Client: The target is a type II toxin-antitoxin system RatA family toxin from Parvibaculaceae.

Target sequence: MRNFHTTYRMPYGADEMFALAADIETYPEFVPLCEKATVHSRSDEGEGREFLEASLVVGYAQLGIHETFVSDVTLDPAGRHIHVFSNKGPVKHLETNWYFHDLDDGSSEIEFAVTYRMRHMPLQLVVGMMFEKAFEKIANAFRARANALYGEHPELGQEATA

Starting minibinder: DEIIEEVIVKGDPDSLFLKILRTLAFSGPKSFPIEYDEEEGKMIFKWSLKDKGKIPSGTIEVIKKGDKVKVKIRVPKNKKAEKIVEKVIEVVRQ

Predicted starting complex, target first:
Amino acid sequence: MRNFHTTYRMPYGADEMFALAADIETYPEFVPLCEKATVHSRSDEGEGREFLEASLVVGYAQLGIHETFVSDVTLDPAGRHIHVFSNKGPVKHLETNWYFHDLDDGSSEIEFAVTYRMRHMPLQLVVGMMFEKAFEKIANAFRARANALYGEHPELGQEATA
Amino acid sequence: DEIIEEVIVKGDPDSLFLKILRTLAFSGPKSFPIEYDEEEGKMIFKWSLKDKGKIPSGTIEVIKKGDKVKVKIRVPKNKKAEKIVEKVIEVVRQ
Repeated sequence: MRNFHTTYRMPYGADEMFALAADIETYPEFVPLCEKATVHSRSDEGEGREFLEASLVVGYAQLGIHETFVSDVTLDPAGRHIHVFSNKGPVKHLETNWYFHDLDDGSSEIEFAVTYRMRHMPLQLVVGMMFEKAFEKIANAFRARANALYGEHPELGQEATA
Repeated sequence: DEIIEEVIVKGDPDSLFLKILRTLAFSGPKSFPIEYDEEEGKMIFKWSLKDKGKIPSGTIEVIKKGDKVKVKIRVPKNKKAEKIVEKVIEVVRQ
């Protein structure tokens, strides 16, 4: 069983970043190696909370990896929290928690924690390397997506709007 | 004709697997699928390298042997494979 925990800063508020992360079906548009994202079911759990059954298709053709990750997802916008759990397919255990924290300057700090065990040892090592060595690429993809959704021409000197 | 090399080093098989993975990703073949032989406890890169319409295939195996690690390389003999194997051996012996 392996653990990975990090925090990283985003130039938008916690609610904006939660909404971006919660929109799982858009992940193939910007998340590296994500080929497909499907929400199979969605139920309203009250107080804005949602429970999803979802899958992500992750491809890494150079390594011969083409895996479908099926997960149970809990979206809690009031708590600014996303919980992900899986024990299916290539996964013996995967549990992820995302926390979105507002900062004083209108930016946010995103806390990401995952506990994972894959059924296949080389896949376990690759996943660990991706978290330890390549997570910044994933974070940068989210940052670029957030700029596209929430930014207004920052390179042209225009003022940002909330 | 094949290139067959074995290197036995002290170290961690997981660390060596990741070093080889990075070497292949940077300068290796277009495809090197990963496999695991649970019965023998070995991690395997299977690769093919297109060269002038040929698709040479081979393996690099990482096997724990007590407090040591054996890296076994079996690839078809050609110029591209030889260069890649030399880089892999260099990294493993670091």

Consultant: The structures and outcomes here are all computed predictions, with no experimental testing behind them.

Client: What does Phe32Glu do to the binder?

Consultant: It is predicted to be very harmful, leaving no reliable bound structure. Phe32, in a loop, lies against target Gln62 and Leu63 and shares a backbone hydrogen bond with Gln62. A charged carboxylate probably suits that leucine poorly.

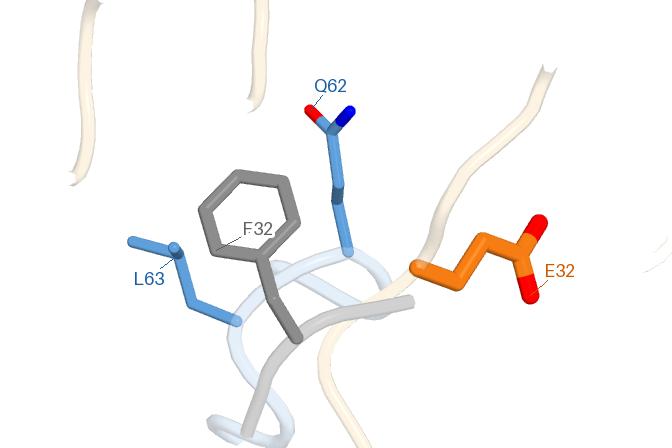
Phe32Glu overlaid on the parent pose near Gln62 and Leu63, with the old side chain gray, the new orange and target residues blue. Only one of the repeated predictions is pictured each time, with dashes for its possible hydrogen bonds; only those that persist from model to model count as bonds in the text.

Client: And Asp14Arg+Pro29His+Pro33Trp?

Consultant: The modelled interaction gets much weaker, with no dependable placement. Asp14, in the first helix, touches target Leu125, while loop residues Pro29 and Pro33 graze target Gln62 and meet Gly64, respectively. Reversed charge or a freer, bulkier loop could be responsible.

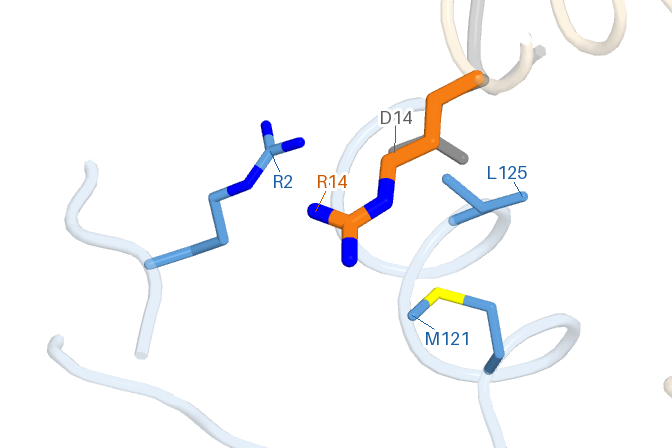
Asp14Arg with target Arg2, Met121 and Leu125.

Client: What about Leu18Val+Lys30Ser+Pro33Val?

Consultant: This is predicted to bind far more weakly, and its position is uncertain. Leu18 reaches from the helix to target Leu125 and Met129, which shorter valine may miss. Lys30 only brushes target Gln62, but Pro33 also goes, so blame is unclear.

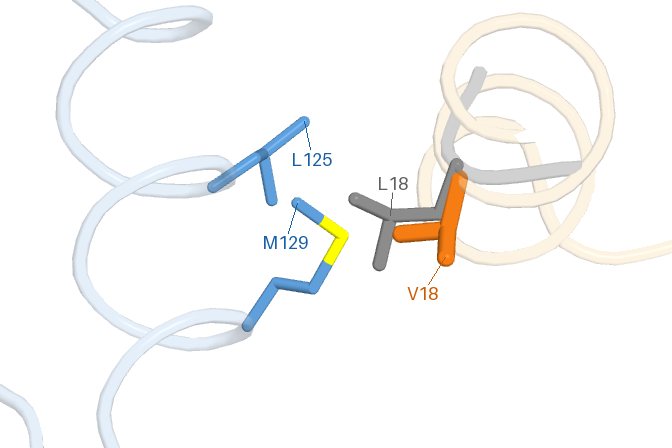
Leu18Val overlaid on the parent pose, with target Leu125 and Met129.

Client: Next is Glu35Gln.

Consultant: That is predicted to be very harmful, and no convincing complex forms. Glu35, on the second strand, merely skims target His120 and Pro122. Such slight contact doesn't explain the cost of removing its charge.

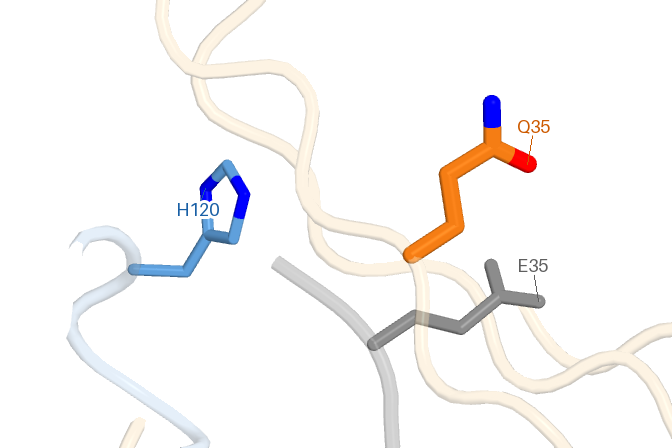
Glu35Gln beside target His120.

Client: How does Asp14Lys fare?

Consultant: Predicted binding is far weaker, without a settled pose. Beyond altering the contact with target Leu125, lysine brings positive charge near target Arg2, so repulsion is plausible.

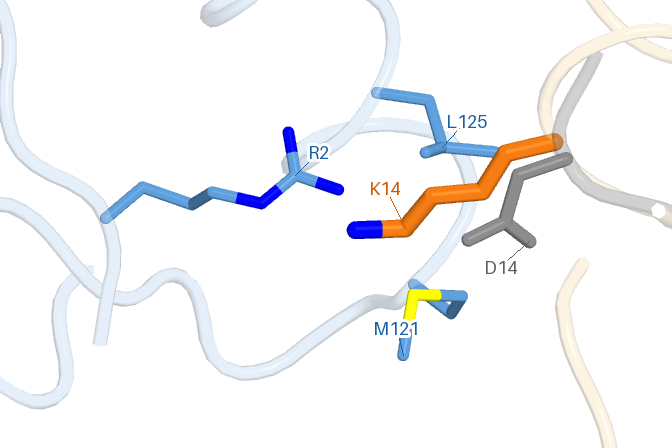
Asp14Lys overlaid on the parent pose, with target Arg2, Met121 and Leu125.

Client: And Asp14Tyr+Ala25Phe+Phe32Met?

Consultant: The modelled interaction weakens sharply, and docking is unreliable. Position 14 loses its acid, helical Ala25 grows a ring where it had grazed target Gln62, and position 32 loses its ring beside target Leu63. Any of these might matter.

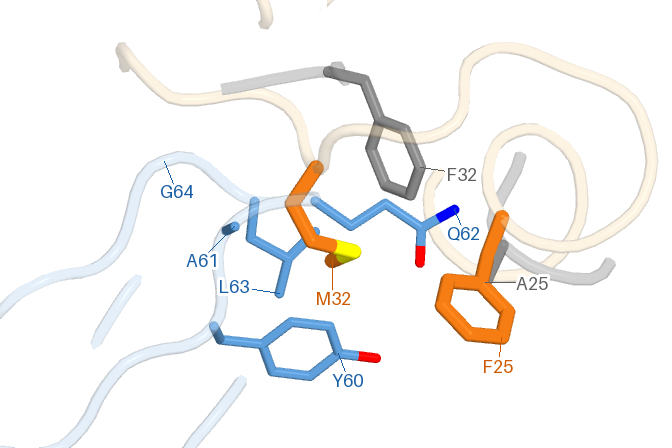
Phe32Met and Ala25Phe overlaid on the parent pose, along target Tyr60 to Gly64.

Client: What happens with Lys30Ala+Phe32Tyr?

Consultant: The pair is predicted to be very harmful, giving no trustworthy arrangement. Tyrosine adds a polar hydroxyl to the ring beside target Leu63, though losing Lys30's light contact with target Gln62 could also contribute. The starting design remains the parent sequence.

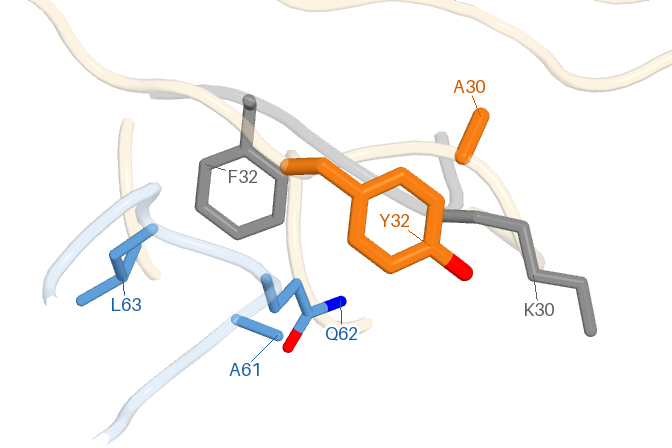
Phe32Tyr and Lys30Ala overlaid on the parent pose, with target Ala61, Gln62 and Leu63.

Client: What about Arg22Glu+Ala25Leu?

Consultant: This is predicted to bind much more tightly, and becomes the parent sequence. Arg22 had no stable partner, whereas Glu22 forms a salt bridge with target Lys133. One helical turn along, Leu25 reaches target Met129, where alanine only brushed Gln62. Complementary charge and added nonpolar contact may both help.

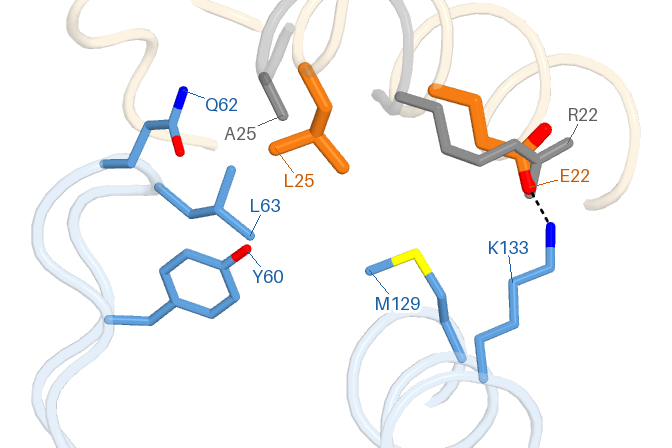
Ala25Leu and Arg22Glu with target residues including Met129 and Lys133.

Client: The next step is Phe17Leu+Ser31Val+Ile34Met.

Consultant: The modelled interaction gets stronger, so all three are carried forward. Leu17 keeps target Leu125 but gives up Pro122. Where serine skimmed the surface, Val31 rests against target Leu63 and makes a backbone hydrogen bond to Gln62. Met34 retains target Pro122, trading Ile65 and a backbone bond with Leu63 for Leu125. Binder Asp12 also gains a salt bridge with target Arg2. The interface seems to resettle, and no single change can take the credit.

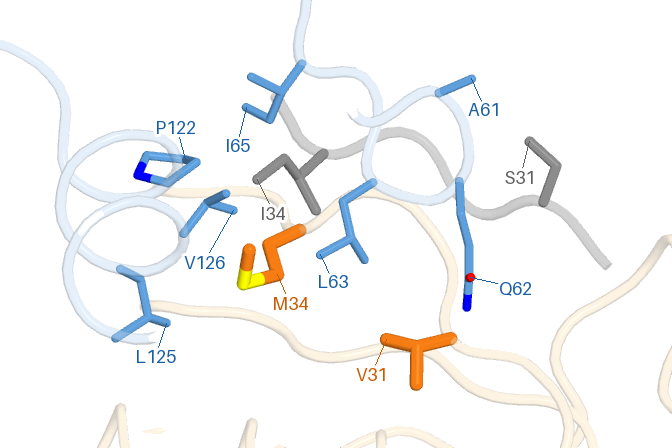
Ile34Met and Ser31Val with target residues including Gln62, Leu63, Pro122 and Leu125.

Client: And Leu18Asn+Tyr36Asn?

Consultant: Binding is expected to be far weaker, with no clear pose. Leu18 contacts target Arg2, Leu125, Gly128 and Met129, while Tyr36, on the second strand, covers target Met121 and Pro122. Small polar amides probably serve these largely greasy surfaces badly.

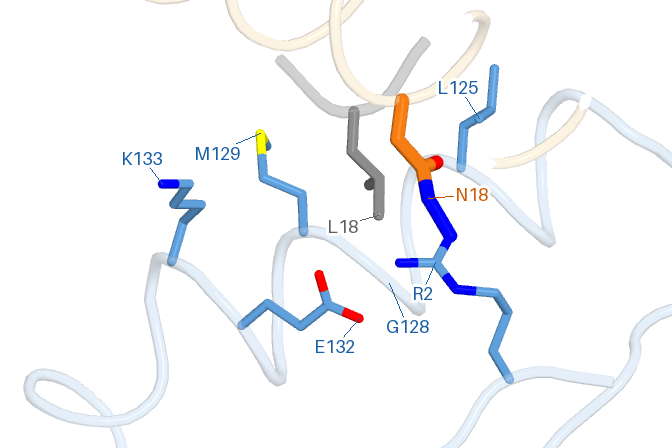
Leu18Asn with target residues including Leu125, Gly128 and Met129.

Client: What does Met43Arg do?

Consultant: It is predicted to be very harmful, and the binder finds no definite seat. Met43, on the third strand, nestles against target Met121 and Pro122. Arginine likely forces a charge into that nonpolar contact.

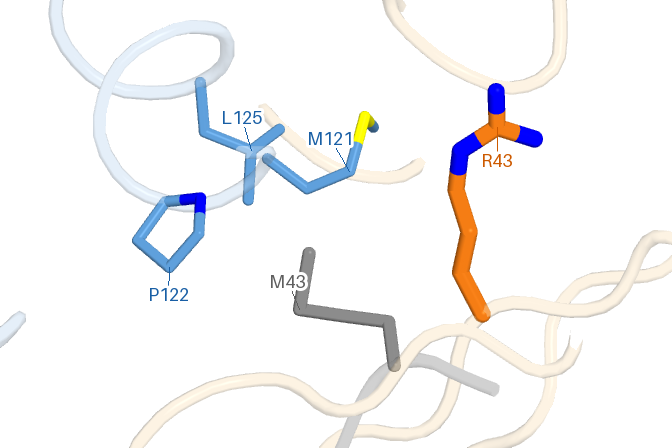
Met43Arg with target Met121, Pro122 and Leu125.

Client: How about Asp14Glu?

Consultant: The variant is predicted to bind more tightly and is the new parent sequence. Aspartate by now touches only target Arg2. Glutamate keeps that contact, meets Met121, hydrogen-bonds to Gln124 and forms a salt bridge with Arg117. Its extra methylene apparently brings the acid within reach, and a preference for negative charge fits the earlier results with arginine, lysine and tyrosine.

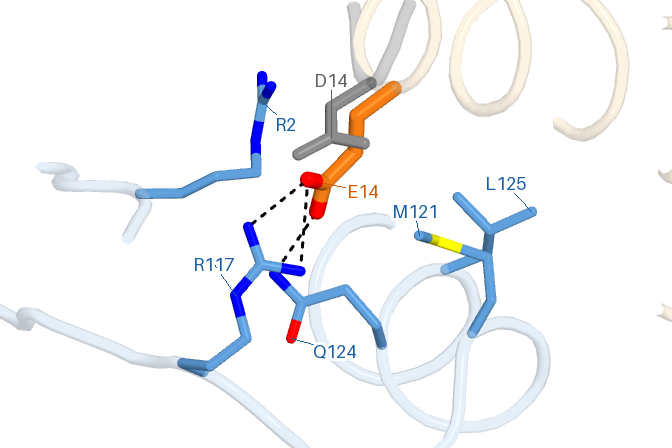
Asp14Glu with target Arg2, Arg117, Met121, Gln124 and Leu125.

Client: And Leu21Gln+Leu25Ala+Phe45Leu?

Consultant: The modelled interaction becomes much weaker, with no credible complex. Helical Leu21 contacts target Leu125 and Met129, Leu25 meets Met129, and Phe45 reaches Leu125 from the third strand. Making these polar or smaller probably erodes the hydrophobic center of the interface.

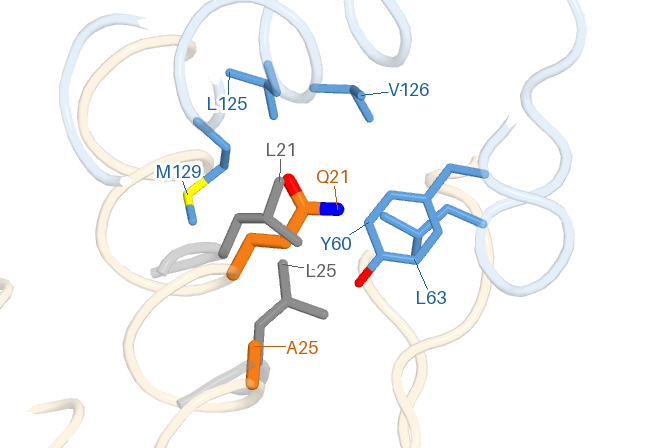
Leu21Gln and Leu25Ala overlaid on the parent pose, with target residues including Leu125 and Met129.

Client: What about Leu18Arg+Leu21Val+Tyr36Met?

Consultant: Together they are predicted to be very harmful. Arg18 gains a salt bridge with target Glu132, but loses Leu125 and sits near the like-charged Arg2. Val21 leaves target Leu125 and Met129 for Leu63. Met36 keeps target Met121 and Pro122 and adds Leu63 and Leu125, yet binder Leu25 and Val31 lose their previous contacts. The gains seemingly cannot offset the disrupted packing and repulsion.

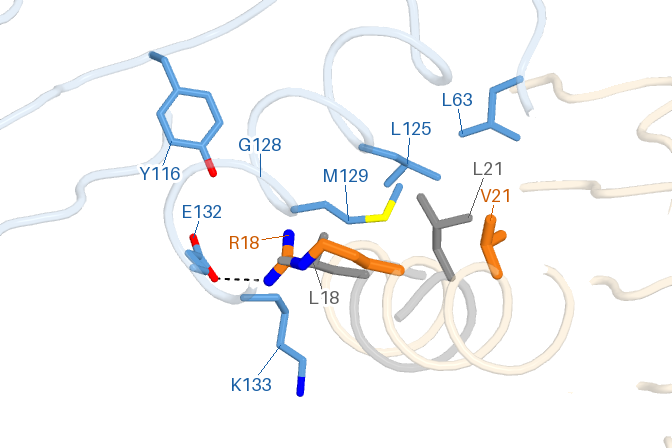
Leu18Arg and Leu21Val with target residues including Leu63, Leu125, Met129 and Glu132.

Client: And Pro33Gln?

Consultant: It is predicted to bind much more weakly. Proline sits against target Leu63 and Gly64, while glutamine makes no lasting contact. Binder Val31 also loses its backbone bond to target Gln62, suggesting that proline's rigid ring holds the loop in shape.

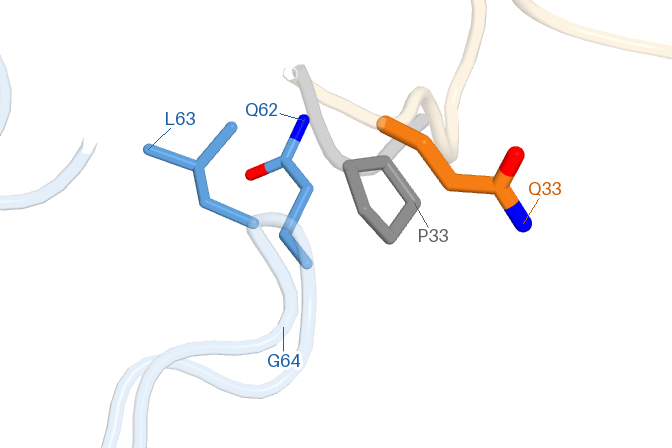
Pro33Gln with target Gln62, Leu63 and Gly64.

Client: What comes of Ser15Asp+Leu17Phe+Met43Phe?

Consultant: Modelled binding is far weaker, and placement is doubtful. Ser15 hydrogen-bonds to target Arg2, Leu17 touches target Met121 and Leu125, and Met43 meets Met121 and Pro122. Two rings might crowd this patch, but earlier parents accommodated Phe17, and the added acid's effect isn't isolated.

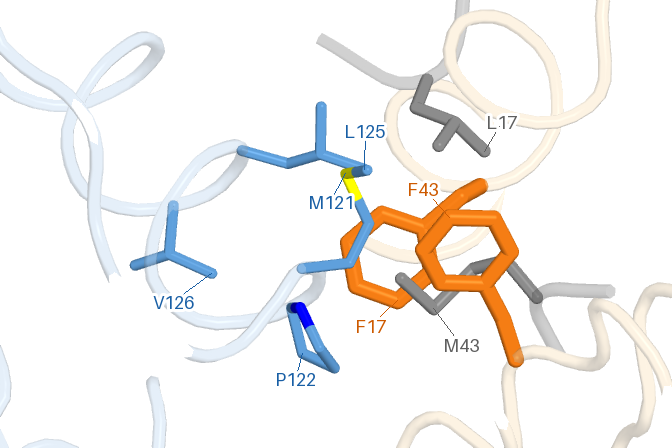
Met43Phe and Leu17Phe with target Met121, Pro122, Leu125 and Val126.

Client: Which design is best overall?

Consultant: The one carrying Asp14Glu+Phe17Leu+Arg22Glu+Ala25Leu+Ser31Val+Ile34Met. It is predicted to bind much more tightly than the start, with a confidently modelled interface.

Final sequence: DEIIEEVIVKGDPESLLLKILETLLFSGPKVFPMEYDEEEGKMIFKWSLKDKGKIPSGTIEVIKKGDKVKVKIRVPKNKKAEKIVEKVIEVVRQ

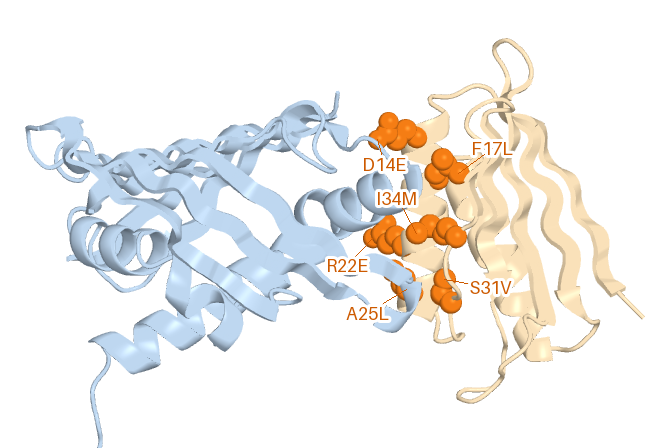
The final complex, with the target pale blue, the binder pale orange and side chains differing from the start as orange spheres.

Client: So what does this target want?

Consultant: The predictions favor a hydrophobic center over target Met121, Pro122, Leu125 and Met129. The binder supplies it through leucines at 17, 18, 21 and 25, backed by Met34, Tyr36, Met43 and Phe45. At the edges they favor acids: binder Asp12, Glu14 and Glu22 pair with target Arg2, Arg117 and Lys133, respectively. Along target Gln62 to Gly64, they favor the binder loop with Val31 and Pro33.

They disfavor positive charge at binder position 14, charged or small polar side chains in the center, and replacing Pro33. Binder Phe32 and Glu35 also seem worth keeping, although the final contacts don't show why. Where changes came only in groups, the individual preferences remain tentative.